Target, a STAS domain-containing protein from Adhaeribacter: MEINTYLKQDHYLISISGDIDSDKLIYLNNNLDKCLEVSTPAILIDCNHLTHVCVAGLRSLLRYQKLFQNQNKVIVLFGLQPKLEAVFFETGLDRFISLASSYNQALNLIRRN

Starting binder, an antibody Fv: VH: EVKLLESGPGLVAPSESLSITCTISGFSLEKIDVSWIRQPPGKGLEWLGVIRSKGKTYFNSLFKSRLSITRDNSKSQVFLEMDSLQTDDTAMYYCAKHESRLFIDYWGQGTSVTVSS VL: EIVMTQSPKFMSTSIGDRVNITCKATQNVDFFLTWYQQKPGQSPQALIFLVFLNNTGVPARFTGSGSGTDFTLTINNVKSEDLADYFCLQPSLSSSTFGSGTKLEIK

In silico complex, binder last:
């Protein structure tokens, strides 16, 4: 699993590649903790190369979504592969975590609302 | 605004059948799953079953032999049928809408059913 | 078959208190647990989804925690409107199970 981050004017962009397995949770959480420290009103997560997320990883994303919401920050995941997108819809995670099909759609979500 | 309204017979004699209609407004029924739940007087909630948007049904194993759930998308209605009622089937009966397969978010007000001779 | 057991069955508390209601599953259910509130004479309303995500309009003084088999609903700073029955639910694609219920009374 590889995480790259990019600070933009109105959002912090995180690109996640590979599998989020249980042994990668500390690495994931350390990067999400940094997102709590940035001053941007939005956090965008690029999921185009994200291939798998274990149950504990899904729970971690939900925990951080709640923490971001408490800071009045918006979190958007974009580019989820079809299998992972289906997991979000089946579990109801999409009710709590905003999904977009692309980076441009994610930008539209954070700028028009 | 999404609304669910249960309509049932109120009183049913022992050994007879129950039929309850759930009418849904404010959302397209063809896109949602609907669960049925009951609550005997002064007791807890019992999940009875679900009908998926595509028509697949699943039932609580304790009631499976007596239950049928059907839907009519053109009328925005879901139907619960239960056979061979006894006095311990006396309860408030609810229909509830799913936002996702696992996420039940809206409940009807319920309809009271009493099983008594 | 999964059985969900709540504790306590009954609780009497005072306004301003902190209340903990527990829900225990006979099998690991990961983080798939929902809490419902049912006020007297009303249908149930969803409080918390997926262990700790508050439903729209639910005050922050309601919080959820736990995973696997042991879950807790915490009500901070209890108010008179919190007089209700509380139920956990293990949602499932084919067979959902409600907990046994907890009645909360306000002194």
């Amino acid at each position: 699993m590889e995480i790259n981050t990019y600070l933009k004017q109105d959002h912090y962009l995180i690109s996640i590649s590979g599998d989020i397995d249980s042994d990668k949770l500390i690495y994931l959480n350390n990067n999400l903790d940094k997102c709590l420290e940035v001053s941007t009103p939005a956090i965008l997560i690029d999921c185009n190369h994200l291939t798998h997320v274990c149950v504990a990883g899904l729970r971690s994303l939900l925990r951080y979504q709640k923490l971001f919401q408490n800071q009045n920050k918006v979190i958007v995941l974009f580019g989820l592969q079809p299998k992972l997108e289906a997991v979000f819809f089946e579990t109801g995670l999409d009710r709590f975590i905003s999904l977009a099909s692309s980076y441009n759609q994610a930008l539209n979500l954070i700028r028009r609302n | 605004e999404v609304k669910l309204l249960e309509s049932g017979p109120g009183l049913v004699a022992p050994s007879e059948s129950l039929s309850i209609t759930c009418t849904i407004s404010g959302f397209s029924l063809e896109k949602i799953d609907v669960s049925w739940i009951r609550q005997p007087p002064g007791k807890g909630l019992e999940w009875l079953g679900v009908i998926r948007s595509k028509g697949k049904t699943y039932f609580n194993s304790l009631f499976k032999s007596r239950l049928s759930i059907t839907r009519d998308n053109s009328k925005s209605q879901v139907f619960l049928e239960m056979d061979s009622l006894q006095t311990d089937d006396t309860a408030m009966y609810y229909c509830a809408k799913h936002e996702s397969r696992l996420f039940i978010d809206y409940w009807g007000q319920g309809t009271s059913v009493t099983v008594s001779s | 078959e999964i059985v969900m057991t709540q504790s306590p069955k009954f609780m009497s508390t005072s306004i301003g208190d902190r209340v903990n209601i527990t829900c225990k599953a006979t099998q690991n259910v990961d983080f798939f647990l929902t809490w419902y509130q049912q006020k007297p004479g009303q249908s149930p309303q969803a409080l918390i989804f997926l262990v700790f995500l508050n439903n729209t309009g639910v005050p922050a003084r309601f919080t959820g925690s736990g995973s696997g088999t042991d879950f807790t609903l915490t009500i901070n700073n209890v108010k008179s409107e919190d007089l209700a029955d509380y139920f956990c639910l293990q949602p499932s694609l084919s067979s959902s199970t409600f907990g046994s219920g907890t009645k909360l009374e306000i002194k």

The site lay mostly on helices and drew on two stretches of the target. One ran from Val55 to Lys66, mixing hydrophobic side chains such as Leu58 and Leu62 with the basic Arg59, Arg63 and Lys66. The other ran from Phe89 to Phe96 and included Glu90, Thr91, the loop residue Gly92 and Arg95. At the start, the antibody's light chain (LC) covered the first stretch and reached Thr91 and Phe96, while CDR-H3 of the heavy chain (HC) lay against the second.

Binder residues carry an HC or LC label, unlabelled residues belong to the target, and numbering is sequential along each chain. All structures and shifts in binding described here were predicted by computation, and none was observed in an experiment. Each round was built on and compared with the reference, meaning the best design up to that point.

## Round 1: HC L102K

Following HC L102K, the binder was predicted to hold the target far less tightly. HC Leu102, in CDR-H3, had packed against Thr91, whereas the lysine could not be placed with confidence. Putting a charge where a hydrophobic side chain sat can carry a cost in lost hydration, but without a reliable structure that was only a possibility. The starting design remained the reference.

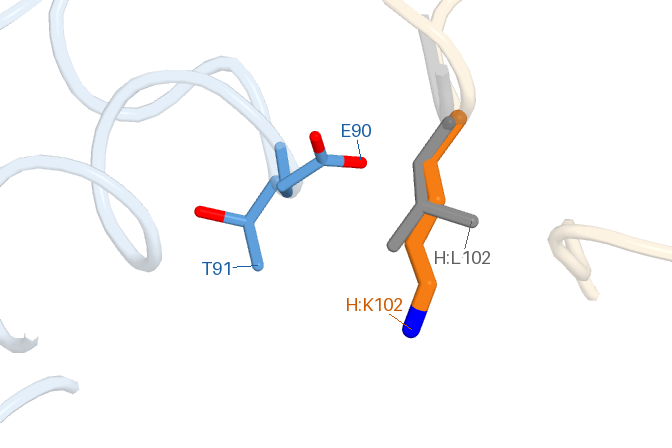
HC L102K beside target Glu90 and Thr91, with the old side chain in gray, the new one in orange and the target's residues in blue. Only one of the repeated predictions is pictured each time, with dashes for its possible hydrogen bonds; the discussion ignores those that don't recur across predictions.

## Round 2: HC E99H

The computed outcome of HC E99H was a less stable complex. HC Glu99, also in CDR-H3, had rested against Arg95, and the histidine had no well-defined position. A flexible, negatively charged side chain may have suited the neighbouring arginine better than a rigid, mostly neutral ring. The change was dropped.

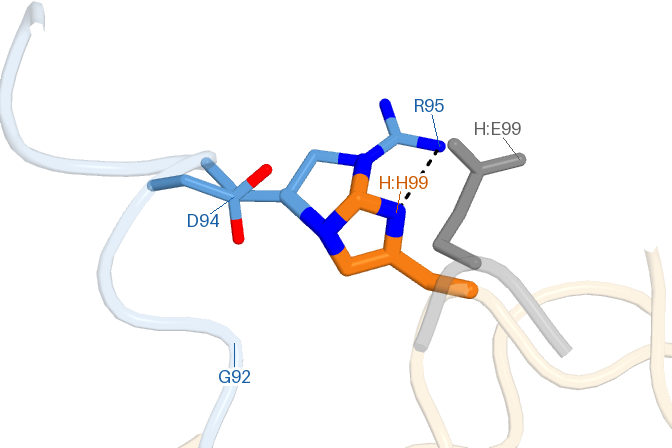
HC E99H with target Gly92, Asp94 and Arg95.

## Round 3: HC R101K and HC F103L

With HC R101K and HC F103L, the binder was expected to bind less strongly. In the reference, HC Arg101 lay against Glu90 and formed a salt bridge with it, while HC Phe103 met Phe96. Neither replacement could be located reliably.

Lysine keeps arginine's charge but lacks the flat guanidinium group that pairs so well with a carboxylate. Leucine stays hydrophobic but gives up the aromatic ring. This round alone could not tell which difference mattered, and the pair was discarded.

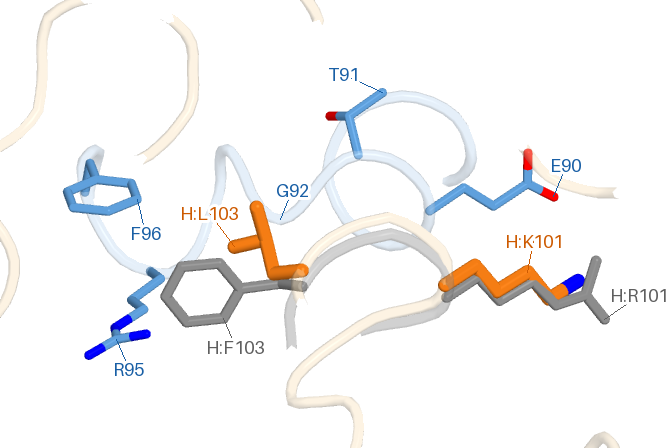
HC R101K and HC F103L with target Glu90, Thr91, Gly92, Arg95 and Phe96.

## Round 4: HC L102K and LC L53M

For predicted binding, HC L102K together with LC L53M was highly beneficial. HC Lys102 now packed against Thr91, as the leucine had. In CDR-L2, LC Met53 kept its predecessor's contacts with Lys66 and Phe96 and also reached Leu62. Elsewhere, LC Phe31 gained a contact with Leu93.

This variant differed from that of round 1 only by LC L53M, so the methionine accounted for the reversal. Its longer, unbranched side chain probably fitted better between Leu62 and Phe96. Whether the lysine was helpful here or merely tolerated stayed unknown. Both changes were carried into the new reference.

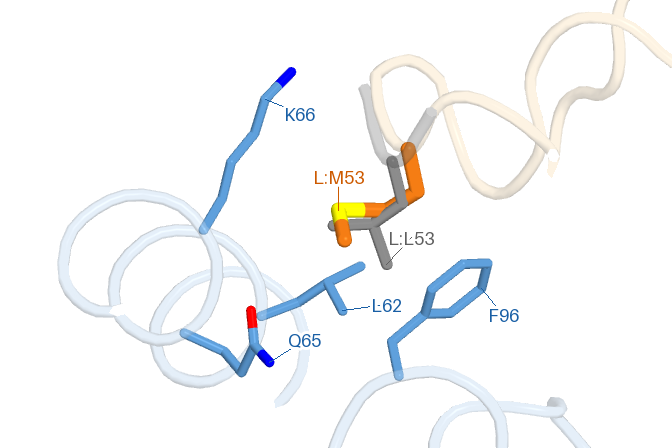
LC L53M among target Leu62, Gln65, Lys66 and Phe96.

## Round 5: HC F103L and LC M53I

There was reason to expect that HC F103L with LC M53I made binding much weaker. In the reference, HC Phe103 now touched Gly92, Arg95 and Phe96, and the leucine lost the Arg95 contact. LC Ile53 met Leu62, Lys66 and Phe96 just as methionine had, so the contacts did little to explain so large a drop. Isoleucine branches close to the backbone, however, and may have touched the same neighbours while fitting them less well. The reference was kept.

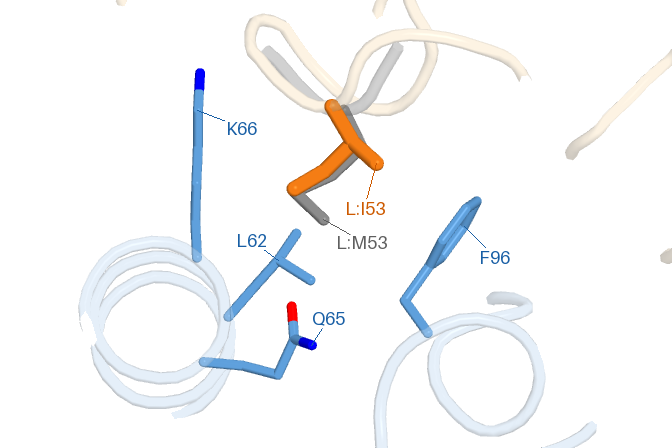
LC M53I among target Leu62, Gln65, Lys66 and Phe96.

## Round 6: HC F103L

Following HC F103L alone, the binder was predicted to bind more tightly. HC Leu103 stayed against Gly92 and Arg95 but no longer reached Phe96, and a hydrogen bond appeared between the backbones of HC Arg101 and target Glu90. The smaller side chain may have let CDR-H3 settle more closely. This design became the reference.

The result also clarified the earlier pairs. The round 5 variant differed from this one only by LC M53I, which therefore caused that loss. For round 3, suspicion shifted to HC R101K, though less firmly because the surrounding sequence had been different.

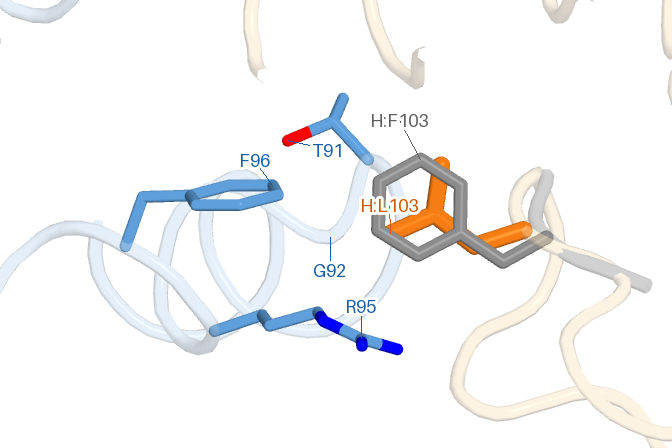
HC F103L with target Thr91, Gly92, Arg95 and Phe96.

## Round 7: LC F31L and LC F49L

The modelled effect of LC F31L with LC F49L was to destabilize the complex. LC Phe31, in CDR-L1, had spread across Val55, Leu58, Arg59, Leu62 and Leu93, of which leucine retained only Leu58 and Arg59. In the framework, LC Leu49 preserved the contacts with Arg95 and Phe96, and neighbouring LC Leu50 picked up Leu93.

The reduced hydrophobic coverage at LC position 31 was the more visible explanation, although the changes were not tested separately. Neither was kept.

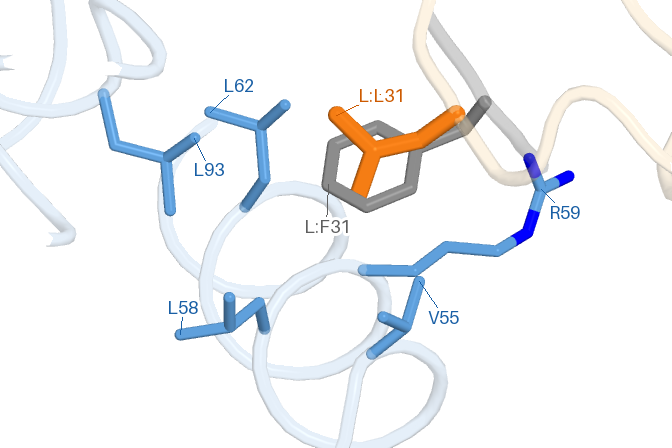
LC F31L against target Val55, Leu58, Arg59, Leu62 and Leu93.

## Round 8: LC F49R and LC N55W

Once given LC F49R and LC N55W, the binder was expected to bind far less strongly. LC Phe49 had leaned on Arg95 and Phe96, and LC Asn55 in CDR-L2 had hydrogen-bonded to Arg95. The positions of both new side chains were uncertain. An arginine might have been repelled by Arg95, and a bulky tryptophan could hardly mimic asparagine's small amide. The pair was set aside.

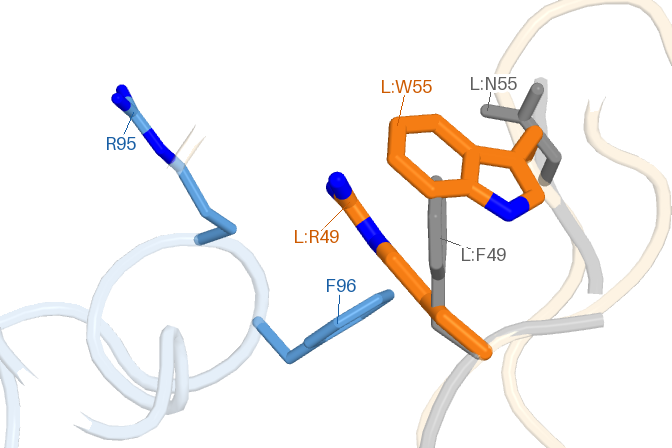
LC F49R and LC N55W near target Arg95 and Phe96.

## Round 9: HC K102A and LC T56V

For computed binding, HC K102A combined with LC T56V was very harmful. In the reference, HC Lys102 packed against Thr91 and shared a backbone hydrogen bond with Glu90, while LC Thr56 in CDR-L2 only grazed Arg95. No dependable placement emerged for either replacement.

Alanine removes most of the side chain available to cover Thr91, and valine removes a hydroxyl near a charged residue. The first seemed the greater loss, but the pairing left that unproven. The reference stood.

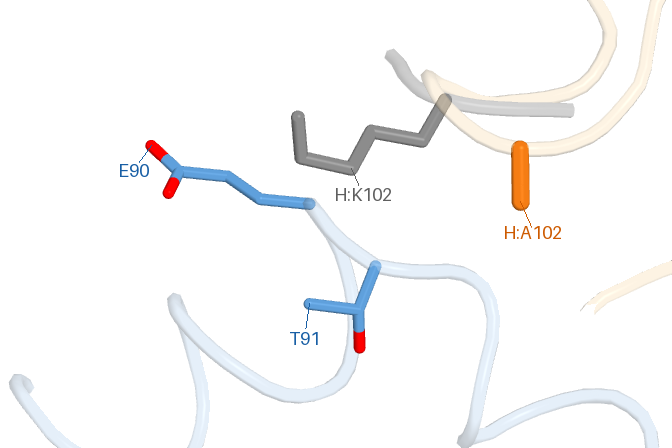
HC K102A beside target Glu90 and Thr91.

## Round 10: HC D105N and LC V51I

There was reason to expect that HC D105N with LC V51I left binding about the same. HC Asp105, in CDR-H3, had formed a salt bridge with Arg95, which the neutral asparagine scarcely reached. LC position 51, in CDR-L2, made only marginal contact with Arg59 as either valine or isoleucine.

Arg95 found other partners, gaining packing and a salt bridge with HC Glu99 and a hydrogen bond with LC Thr56. That exchange plausibly offset the loss, a reminder to look at a residue's neighbours before judging a broken salt bridge. The changes were not carried forward.

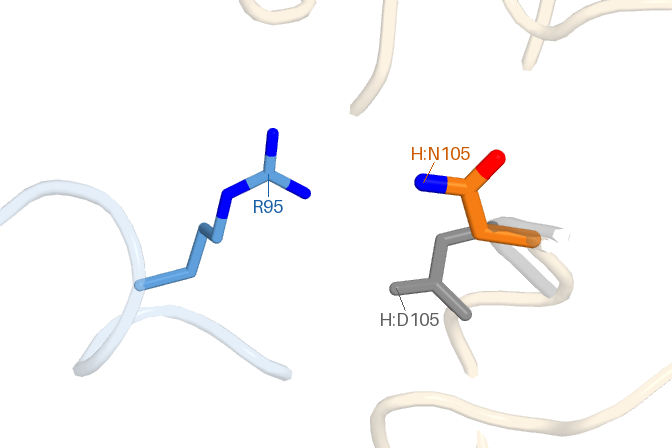
HC D105N beside target Arg95.

## Round 11: HC S100M

Following HC S100M, the binder was predicted to bind much less tightly. HC Ser100, in CDR-H3, had hydrogen-bonded to the backbone of Gly92. Methionine instead packed against Phe89 and Gly92, while HC Arg101 and HC Lys102 lost their backbone hydrogen bonds to Glu90. The longer side chain appeared to gain its packing at the expense of the loop's close fit, and it was not kept.

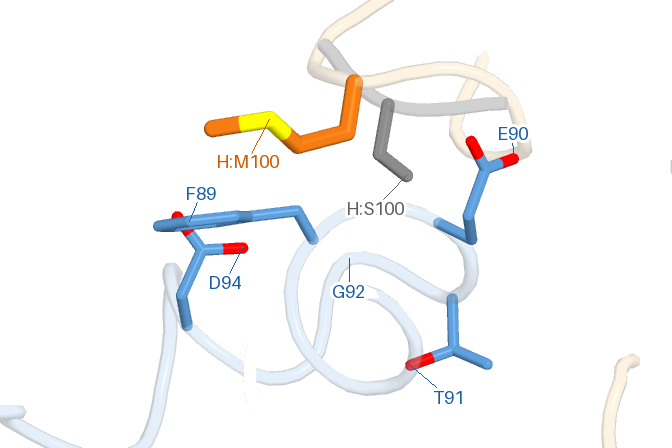
HC S100M with target Phe89, Glu90, Thr91, Gly92 and Asp94.

## Round 12: LC F31Y and LC F49Y

The predicted outcome of LC F31Y with LC F49Y was a far less stable complex. The phenylalanines had covered the patch around Leu58, Leu62 and Leu93 and the surface of Arg95 and Phe96, respectively. Neither tyrosine could be positioned with any certainty.

Tyrosine adds only a hydroxyl, but in a snug hydrophobic site that group needs both room and a hydrogen-bond partner. One or both positions may have lacked these. The phenylalanines stayed.

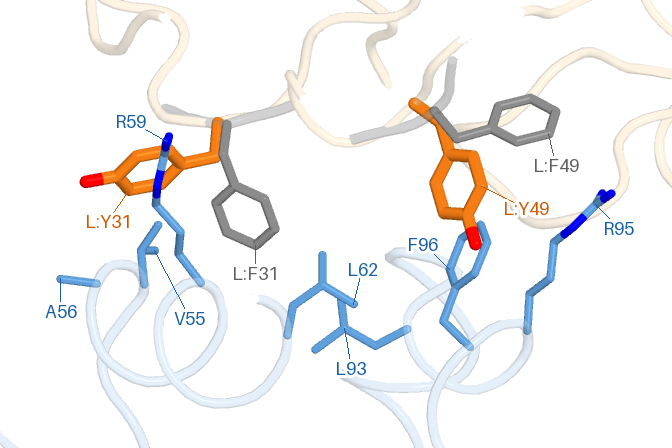
LC F31Y and LC F49Y, laid onto the earlier design's pose, with target residues including Val55, Arg59, Leu62, Leu93, Arg95 and Phe96.

## Round 13: LC F52W and LC N55G

With LC F52W and LC N55G in place, the binder was expected to bind much less strongly. LC Phe52, in CDR-L2, had packed against Arg59, Leu62 and Arg63, with its backbone hydrogen-bonded to Lys66. Tryptophan kept all of this and added packing against Lys66.

LC Gly55, however, had no lasting contact to replace the asparagine's hydrogen bond to Arg95, and the backbone of LC Gly66 lost its bond to Arg59. HC Glu99 gained packing against Arg95. The polar losses may have outweighed the added packing, though neither change could be blamed alone. Both were dropped.

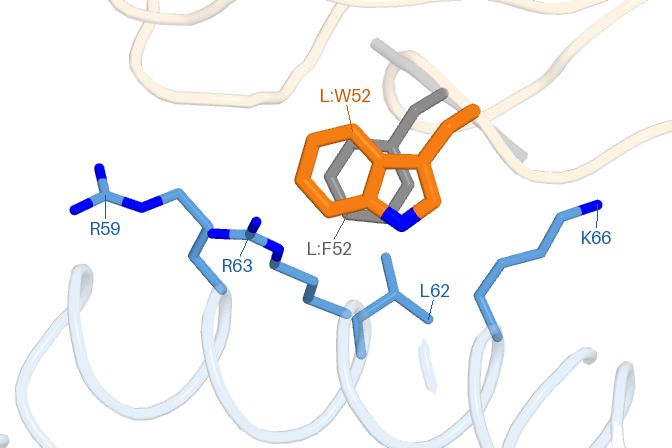
LC F52W against target Arg59, Leu62, Arg63 and Lys66.

## Round 14: HC K102H and LC V51I

For modelled binding, HC K102H with LC V51I was harmful. HC His102 only brushed Glu90 and Thr91, giving up the lysine's backbone hydrogen bond and packing, and HC Arg101 also lost its backbone bond to Glu90. LC Ile51 again sat at the fringe of Arg59. Because LC V51I had been part of a neutral pair in round 10, the histidine was the likelier cause. The reference was unchanged.

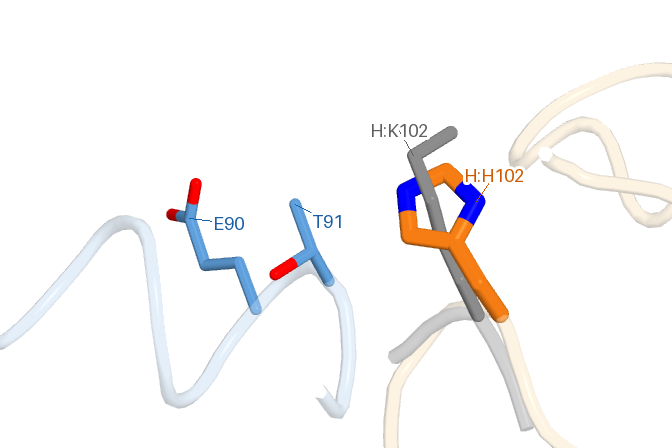
HC K102H beside target Glu90 and Thr91.

## Round 15: HC S100Y

There was reason to expect that HC S100Y made binding weaker. Tyrosine traded the serine's hydrogen bond for packing against Gly92, Asp94 and Arg95, and HC Glu99 gained packing and a salt bridge with Arg95. As with methionine, though, the backbone bonds from HC Arg101 and HC Lys102 to Glu90 disappeared.

The shared loss suggested that bulk here disturbed the loop. The gains around Arg95 may explain why tyrosine cost less than methionine despite its size. The change was discarded.

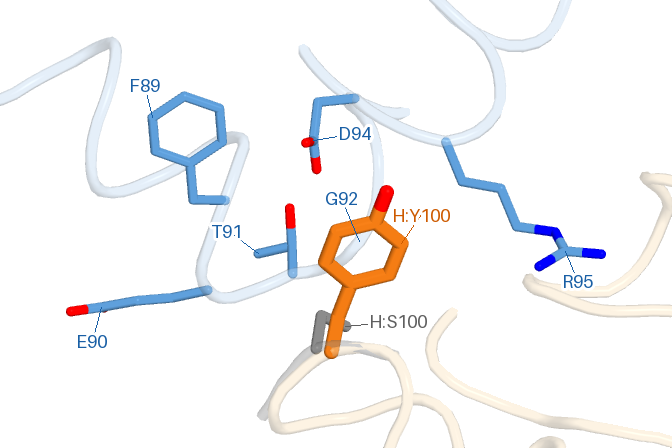
HC S100Y with target Phe89, Glu90, Thr91, Gly92, Asp94 and Arg95.

## Round 16: LC F52T

Following LC F52T, the binder was predicted to hold the target less tightly. The backbone hydrogen bond to Lys66 survived, but the packing against Arg59, Leu62 and Arg63 vanished. Across the site, Arg95 switched its salt bridge from HC Asp105 to HC Glu99. Threonine was probably too short to cover the leucine and the long arginine side chains as the ring had, and LC Phe52 was retained.

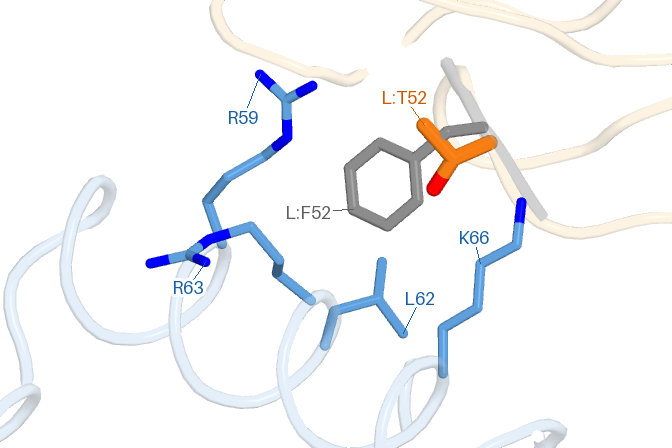
LC F52T with target Arg59, Leu62, Arg63 and Lys66.

## Round 17: HC E99Q and HC S100G

The computed effect of HC E99Q with HC S100G was to stabilize the complex. HC Glu99 had made only glancing contact with Arg95 in the reference, whereas glutamine packed against it and formed a hydrogen bond. HC Gly100 gave up the serine's bond to Gly92 and lightly touched Phe89 and Glu90, and the loop's backbone bonds to Glu90 were preserved.

Glycine's small size and flexibility may have helped the glutamine into place, but their contributions were not separated. Both changes entered the reference.

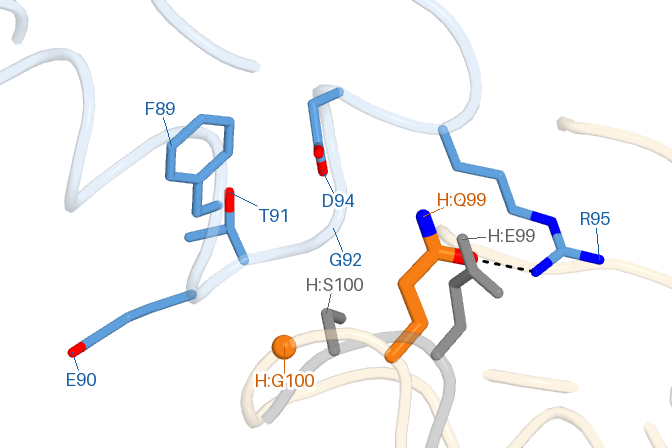
HC E99Q and HC S100G with target Phe89, Glu90, Thr91, Gly92, Asp94 and Arg95.

## The resulting design

The round 17 design was the best overall, carrying HC E99Q, HC S100G, HC L102K, HC F103L and LC L53M. It was predicted to bind far better than the starting antibody, and its interface was modelled with confidence.

Final sequence: VH: EVKLLESGPGLVAPSESLSITCTISGFSLEKIDVSWIRQPPGKGLEWLGVIRSKGKTYFNSLFKSRLSITRDNSKSQVFLEMDSLQTDDTAMYYCAKHQGRKLIDYWGQGTSVTVSS VL: EIVMTQSPKFMSTSIGDRVNITCKATQNVDFFLTWYQQKPGQSPQALIFLVFMNNTGVPARFTGSGSGTDFTLTINNVKSEDLADYFCLQPSLSSSTFGSGTKLEIK

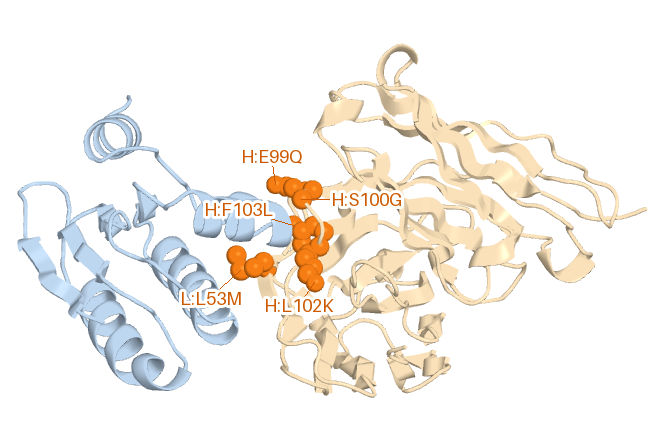
The whole final complex, with the target in pale blue, the binder in pale orange and the side chains that differ from the start as orange spheres.

## What the predictions favored

Over the hydrophobic surface around Leu62 and Phe96, the predictions favored phenylalanine at LC positions 31, 49 and 52 and a flexible methionine at LC position 53. Threonine at LC 52 and isoleucine at LC 53 were each unfavorable. So was replacing LC Phe31 and LC Phe49 together with either leucine or tyrosine.

Along Glu90 to Gly92, they favored a CDR-H3 lying close enough for backbone hydrogen bonds. That went with a small residue at HC 100, lysine rather than alanine or histidine at HC 102 (with LC Met53 present), and leucine at HC 103. HC Arg101 and, from CDR-H2, HC Arg52 supplied salt bridges to Glu90. Around Arg95, the best design offered the polar partners HC Gln99, HC Asp105 and LC Asn55, although the aspartate had seemed replaceable while HC Glu99 could take over.

Above all, the predictions argued against shrinking the light chain's aromatic cover and against bulky residues at HC 100, which added packing but cost the loop its backbone hydrogen bonds to Glu90.